The binder covers a surface made of a strand, a neighbouring helix and nearby loops on its target, a DSBA family thioredoxin domain protein from Blastocystis.

Target sequence: METARQPLKVDVYFDYSCPWCYIGFKRYHEAIARYGKTVELAQHPYFIDMGIDPNGEDYYAYNKRRWGSDAWVAGMKQSGEKDGALFRNWKVWPNTLNAHRLLAYARSVHFPRTTELIDRLFSLTYEEGENISSIDVLTRVANELGLEGAEGVLRSTQFIEQVVDEDEYAKRDLEIEGVPFFIVNDKYYLEGANHPAAFVSVFRLLDRDEA

Starting binder, a 63-residue minibinder: MINNKLPKLKILKARIRKNKNGFTLELFVEDDDGDEFYIYPIVEGPSEEEFKKEIKKILKLFE

The two are predicted to dock like this:
């Protein structure tokens, strides 16, 4: 028995400079595959550190400045290995303002590959040692994915106020204190790079309520 | 006809915290496979009494 209804909706608040967000998206994708039904995903900006240099910061320098060392990284990498979140070449902590502006633009034109855009920017950062602070890097990715008009937007001031306001709303009004942060069908929160089973369980609970 | 015998979540711990506009219900649960995780049902009540009624309804989903 399969009843017709609206797909479940998930809102995710995330940042590209958050390595747990990279892991969290992998786990989310696994949960979607296990669930096997259409789920609509809306992606929202969050800045874990507004003070990152606009050109990004060296991996070692940033970890020393922010965390005292990079000693925490090995455990985090180990945690994400089974999910395919590979940190093979992490060289830069990026400033993510322009990356979030690119996503805001993509959404404004109903670009159908926003999830692929996000996944590509994560892999560029953590697997390929690229710097997504760079408008040139972001423009190249947009062109590869067929997102037209991106360079003109990124070299303008478009979407700056929007993504900053969205971040402030997430922090002030939704009281989000860490990312990734998931809201499922406006009825459940799921915090962090959560187990895929958490998502599947919540999805199935919501299916039961609507059956 | 499919009955509602979906895998059940067993509540291991429940905590209620006050937030800006009401309360947060935090559930630590175990699924049929033994995986344990937190879920946070959204409970937005206009009053403390309505919030308590909504919590009771939510907890019944987990039996």
């Amino acid at each position: 028995m399969e009843t017709a209804r609206q797909p479940l909706k998930v809102d995710v608040y995330f940042d590209y400079s958050c390595p747990w967000c990279y892991i969290g998206f992998k786990r989310y994708h696994e949960a979607i595959a296990r669930y096997g039904k259409t789920v609509e995903l809306a992606q929202h900006p969050y800045f874990i550190d507004m003070g990152i240099d606009p050109n990004g910061e060296d991996y070692y320098a940033y970890n020393k400045r922010r965390w005292g060392s990079d000693a925490w990284v090995a455990g985090m990498k180990q945690s994400g290995e089974k999910d395919g979140a590979l940190f093979r070449n992490w060289k830069v902590w990026p400033n993510t303002l322009n990356a979030h502006r690119l996503l805001a633009y993509a959404r404004s034109v109903h670009f159908p590959r926003t999830t692929e855009l996000i996944d590509r920017l994560f892999s560029l950062t953590y697997e390929e040692g690229e710097n997504i602070s760079s408008i040139d890097v972001l423009t190249r990715v947009a062109n590869e994915l067929g997102l037209e008009g991106a360079e003109g937007v990124l070299r303008s001031t478009q979407f700056i106020e929007q993504v900053v306001d969205e971040d402030e709303y997430a922090k002030r009004d939704l009281e989000i204190e860490g990312v990734p942060f998931f809201i499922v069908n406006d009825k459940y929160y799921l915090e962090g790079a959560n187990h895929p089973a958490a998502f599947v369980s919540v999805f199935r609970l919501l299916d039961r309520d609507e059956a | 006809m499919i009955n509602n015998k979906l895998p059940k979540l067993k509540i291991l711990k429940a905590r209620i915290r006050k937030n800006k506009n009401g309360f947060t219900l935090e559930l630590f649960v175990e699924d049929d496979d033994g995986d344990e995780f937190y879920i946070y049902p959204i409970v937005e009540g206009p009053s403390e009494e309505e919030f308590k009624k909504e919590i009771k309804k939510i907890l019944k989903l987990f039996e």

All structures and changes in affinity described here are computed, not measured. The binder's third strand pairs with the target strand running from K187 to E191, beside the target helix bearing A197 to D209. Every edit is to the binder, and each variant is compared with the parent, the best design so far.

Problem: What does F37N/Y40F, in the third strand, do to predicted affinity?

Solution: It decreases sharply, and no reliable complex emerges. In the parent, F37 rests on target A197, A198 and S201, while Y40 lies against target Y189 and E191. Polar asparagine probably suits the small helix residues poorly, though Y40's lost hydroxyl may also matter.

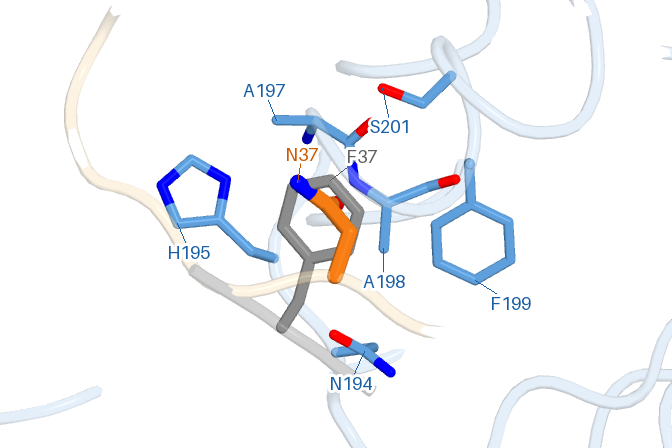
F37N laid onto the parent's pose near target A197, A198 and S201, with the old side chain gray, the new one orange and target residues blue. Throughout, dashed lines are the polar contacts of just the one model drawn; the discussion ignores those that don't recur across predictions.

Problem: How does I2P/I42H, at the N-terminus and in the third strand, fare?

Solution: Predicted affinity is much lower, and the binder's placement becomes uncertain. I2 has no lasting contact, whereas I42 touches target D186 through Y189 and pairs backbones with K187. The more polar histidine is therefore the likelier cause.

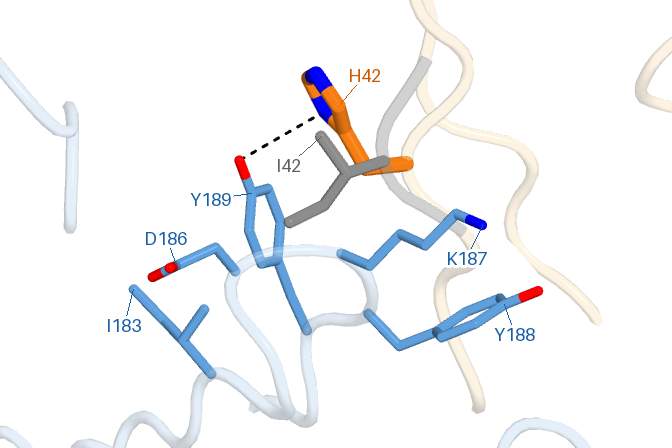
I42H beside target D186, K187, Y188 and Y189.

Problem: What follows from L6D/P7V/D35Y, in the N-terminal loop and third strand?

Solution: Predicted affinity increases, and this variant becomes the parent. Position 6 lets go of target R208, but V7 reaches target S201 and R204, and Y35 adds target A197 to its contact with H195. Extra nonpolar contact with the helix may explain the gain, though no single edit can be credited.

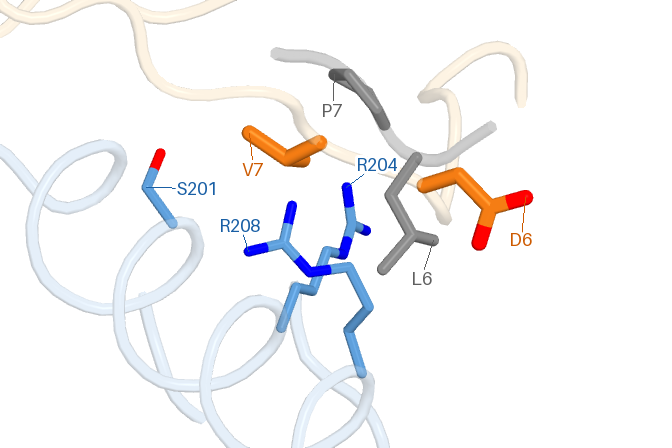
P7V and L6D near target S201, R204 and R208.

Problem: Two acids enter with N19E/Y40D. What happens?

Solution: Predicted affinity decreases. D40 keeps the backbone hydrogen bond to target Y189, but puts a negative charge near target E191, where tyrosine packed before, so repulsion is plausible. Position 19 also loses its faint contact with target E175.

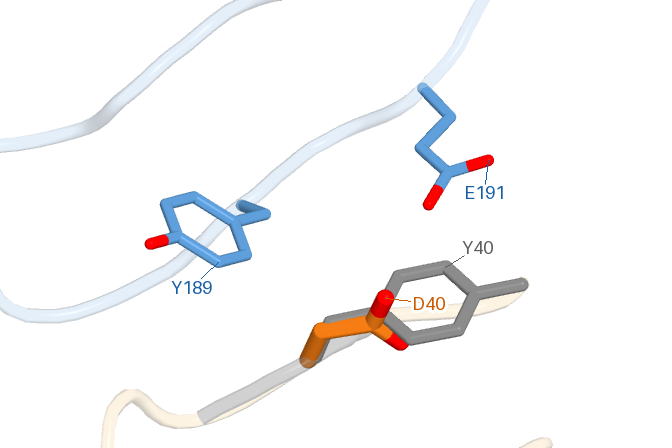
Y40D beside target Y189 and E191.

Problem: How do the loop edits K5Y/L9R/N19G compare with the parent?

Solution: Predicted affinity is far lower. R9 lies on target L205, whereas L9 touched S201, and binder V7 loses target R204. Contacts at positions 5 and 19 are unchanged. A charge against leucine may be costly, though glycine could also loosen its loop.

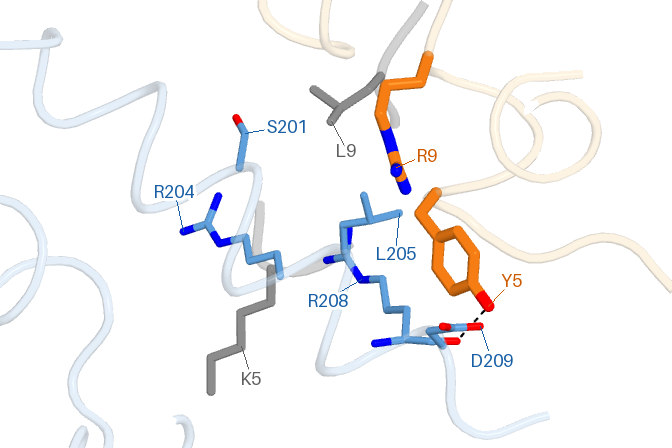
L9R and K5Y near target S201, R204, L205 and R208.

Problem: What is the effect of N19E/F37L?

Solution: Predicted affinity decreases steeply, leaving no dependable pose. N19E also appeared in a milder loss, which casts suspicion on F37L. Leucine is hydrophobic, but may not cover target A198 and S201 as a flat ring does.

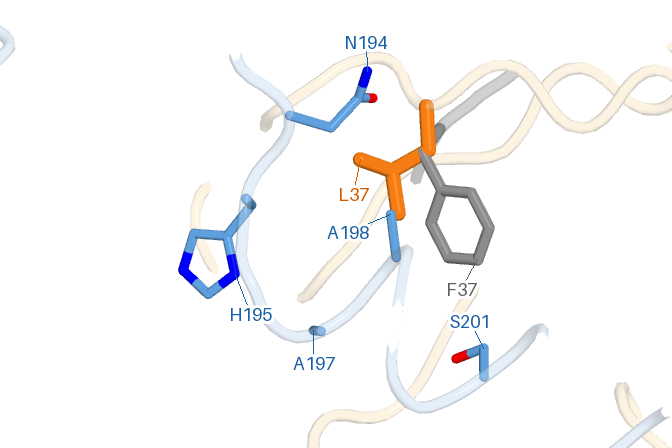
F37L near target A197, A198 and S201.

Problem: What comes of N21Q/D31M, in a loop and the second strand?

Solution: The variant has lower predicted affinity. Q21 still hydrogen-bonds to the backbone of target D173, but loses N21's bond and packing with target E175, perhaps through its extra length. M31 settles on target A197, while binder Y35 leaves it. Either edit could be responsible.

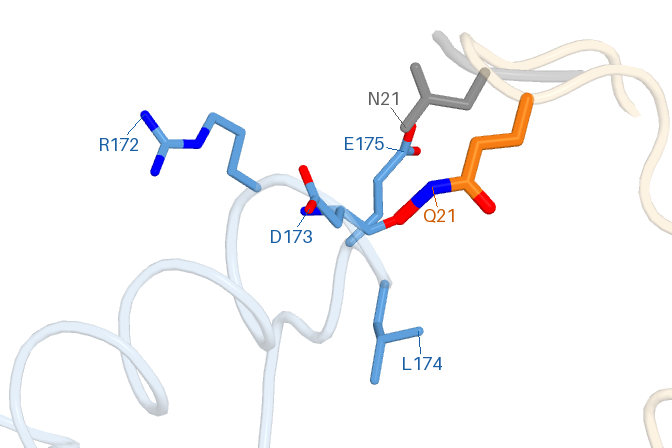
N21Q beside target D173, L174 and E175.

Problem: Where does D31E/F37L leave predicted affinity?

Solution: It is much lower, with no trustworthy pose. D31 only grazes target A197 and S201 in the parent. F37L has now fared alike with two different partners, suggesting that the missing ring is the trouble.

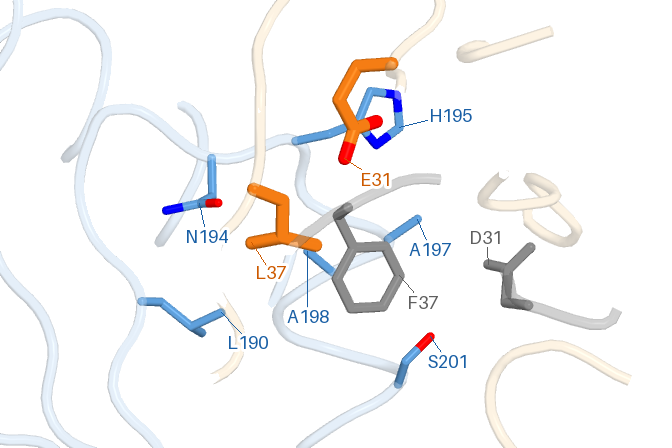
F37L and D31E near target A197, A198 and S201.

Problem: F37M/I42V exchanges two nonpolar side chains for others. What results?

Solution: Predicted affinity decreases greatly. M37 still touches target A198 and S201, so contact alone may not substitute for a rigid ring. The shorter V42 keeps its backbone bond to target K187, but no longer reaches D186 or Y188.

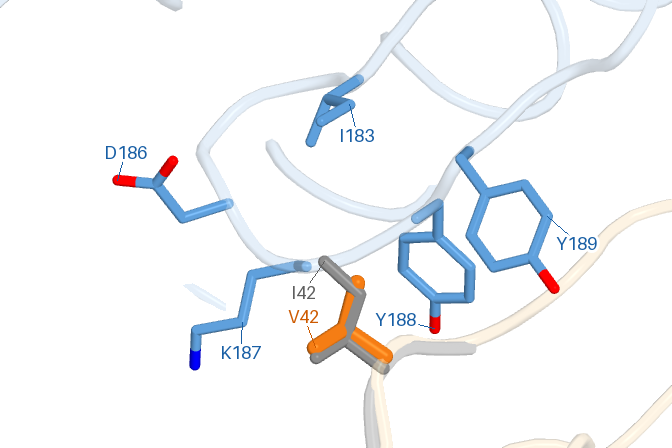
I42V beside target D186, K187, Y188 and Y189.

Problem: How does N21S/I42A, which shortens two side chains, perform?

Solution: Predicted affinity is lower. S21 hydrogen-bonds to target E175 but loses target D173, and A42 gives up the same packing as valine did. This milder decrease hints that F37M caused much of the previous one.

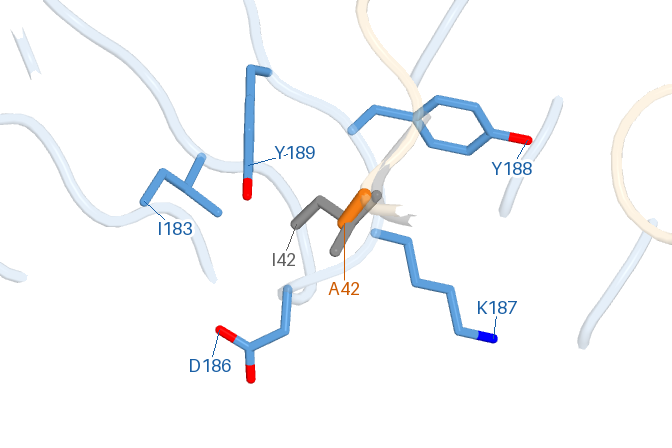
I42A beside target D186, K187, Y188 and Y189.

Problem: What does N4S/F37Y do?

Solution: Predicted affinity is about the same, and the parent stays. Y37 keeps target A198 and S201, adds A197 and hydrogen-bonds to S201. Position 4 loses only a glancing contact with target R204. The result supports a preference for an aromatic ring at 37.

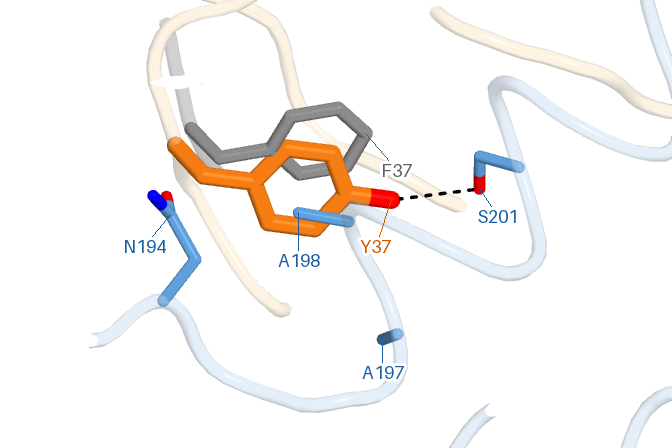
F37Y near target A197, A198 and S201.

Problem: What happens with F37T/Y40R, both in the third strand?

Solution: There is a large decrease in predicted affinity, and no convincing complex. Arginine could in principle pair with target E191, but both rings that packed on the target are gone. The loss of F37 may mask any effect at position 40.

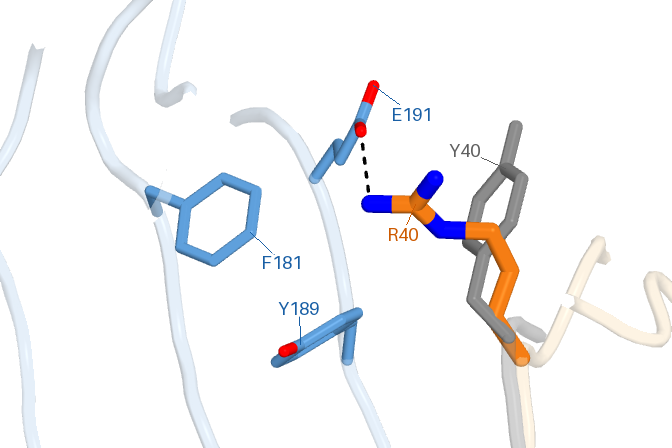
Y40R near target Y189 and E191.

Problem: How does R15K/P41A, in the first and third strands, compare?

Solution: Predicted affinity is higher, making this the new parent. Position 15 stays clear of the target, and A41 touches target Y188 as proline did. Elsewhere, binder T24 gains target Y189 and F37 gains L190, while other contacts lapse. The contacts give no clear explanation, but replacing proline restores a backbone NH and may regularize the strand.

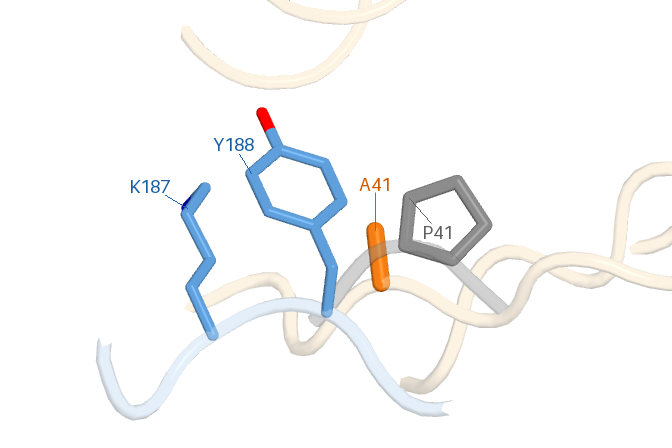
P41A beside target K187 and Y188.

Problem: What is the outcome of I2Q/N4Y at the N-terminus?

Solution: Predicted affinity is essentially unchanged, so neither edit is kept. Y4 hydrogen-bonds to the target's K37 and touches its R204 and D207, whereas N4 touched D207 and R208. Q2 makes no lasting contact. Contacts from a presumably mobile tail may be worth little.

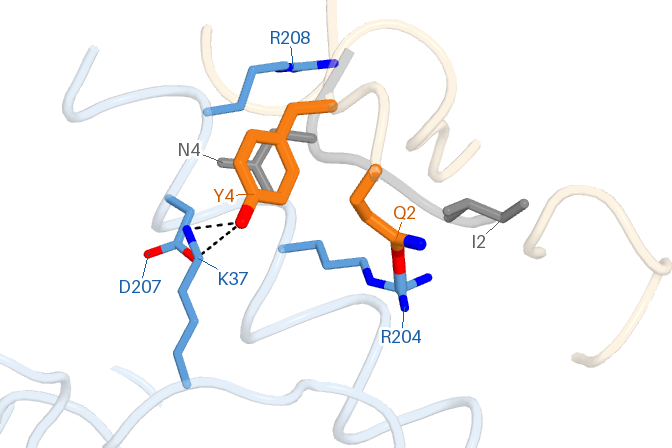
N4Y and I2Q near target K37, R204, D207 and R208.

Problem: What follows from K20R/Y35N, in a loop and the third strand?

Solution: Predicted affinity holds roughly level, and the parent remains. R20 keeps the salt bridge to target D173 and adds hydrogen bonds to target R172 and E175. N35 loses tyrosine's packing on target H195 and merely brushes A197. The effects may cancel, or both may be small.

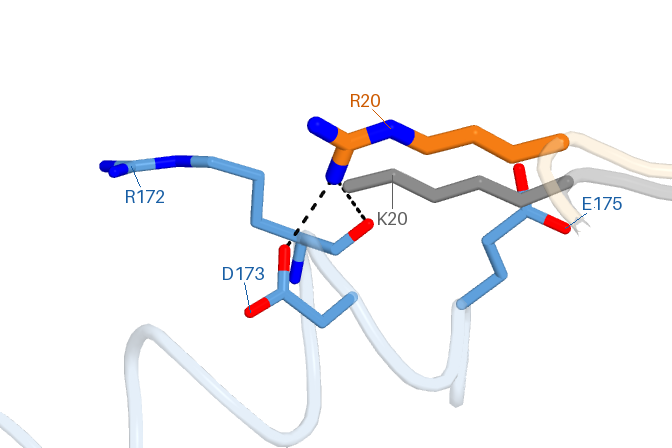
K20R beside target R172, D173 and E175.

Problem: How does N19M/G22F/L61F, in a loop and the binder's helix, fare?

Solution: Predicted affinity barely moves, so the parent is retained. M19 now packs on target E175, and F22 on target L174 and E175, where glycine had no lasting contact. F61 keeps target Y188 and L205 but trades D209 for L206. Added contact yields no net gain.

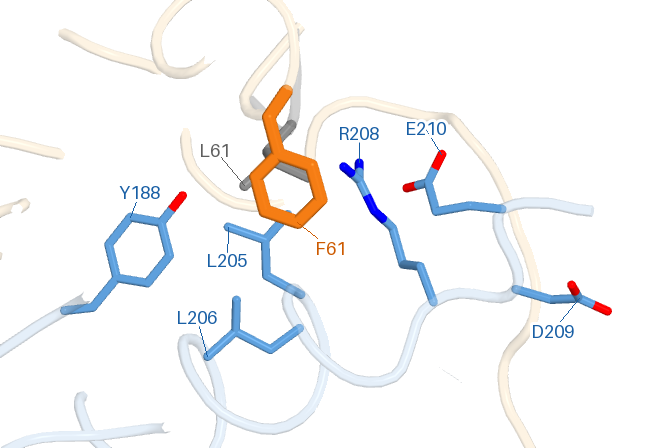
L61F near target Y188, L205, L206 and D209.

Problem: What does N19M/G22F do with L61 left in place?

Solution: Predicted affinity increases, and this variant becomes the parent. M19 and F22 again cover the target's L174 and E175 region, and binder N21 gains hydrogen bonds to target R172 and E175. The pair probably steadies the loop contact. The comparison also shows that L61F offset the gain, perhaps because its ring is too bulky.

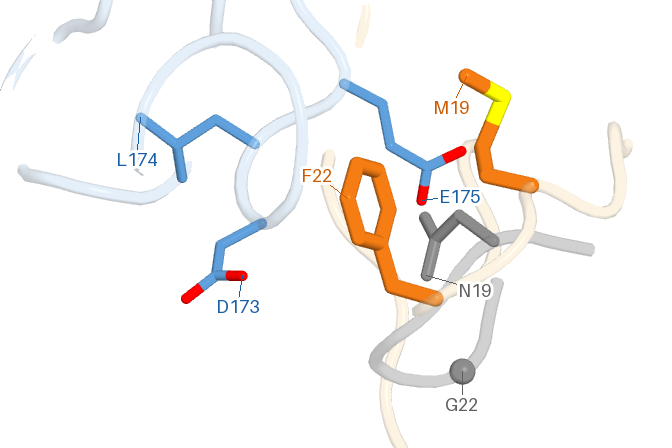
G22F and N19M beside target D173, L174 and E175.

Problem: What is the effect of K20R/A41K/I42L?

Solution: Predicted affinity is far lower. R20 adds a bond to the backbone of target R172, though binder N21 loses one to E175. K41 still touches target Y188 but now meets target K187, another positive charge. L42 keeps only one of two hydrogen bonds to K187. Since K20R appeared in a neutral variant, the strand edits are the likelier cause.

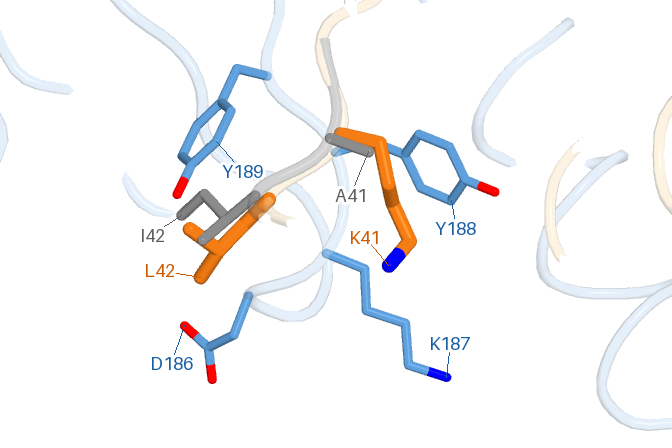
I42L and A41K beside target K187, Y188 and Y189.

The best design overall carries L6D/P7V/R15K/N19M/G22F/D35Y/P41A. Its modelled interface is confident, and its predicted affinity is much higher than that of the starting binder.

Final sequence: MINNKDVKLKILKAKIRKMKNFFTLELFVEDDDGYEFYIYAIVEGPSEEEFKKEIKKILKLFE

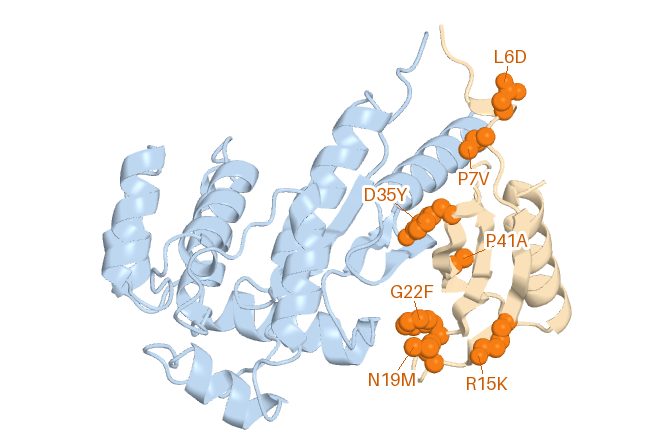
The final complex, with the target pale blue, the binder pale orange and side chains that differ from the start as orange spheres.

Against this target, the predictions favor a binder strand that pairs with target K187 and Y189, with tyrosine at binder position 40, alanine at 41 and isoleucine at 42. They favor an aromatic ring at 37, over target A198 and S201, and nonpolar V7, L9 and L61 along the target helix. At the target loop from R172 to E175, they favor hydrogen-bonding N21 flanked by hydrophobic M19 and F22.

They disfavor non-aromatic residues at binder position 37, an acid facing target E191, a positive charge at 9 or 41, replacement of I42 and a bulky ring at 61. Apart from the last, these cautions are inferred from edits made in combination.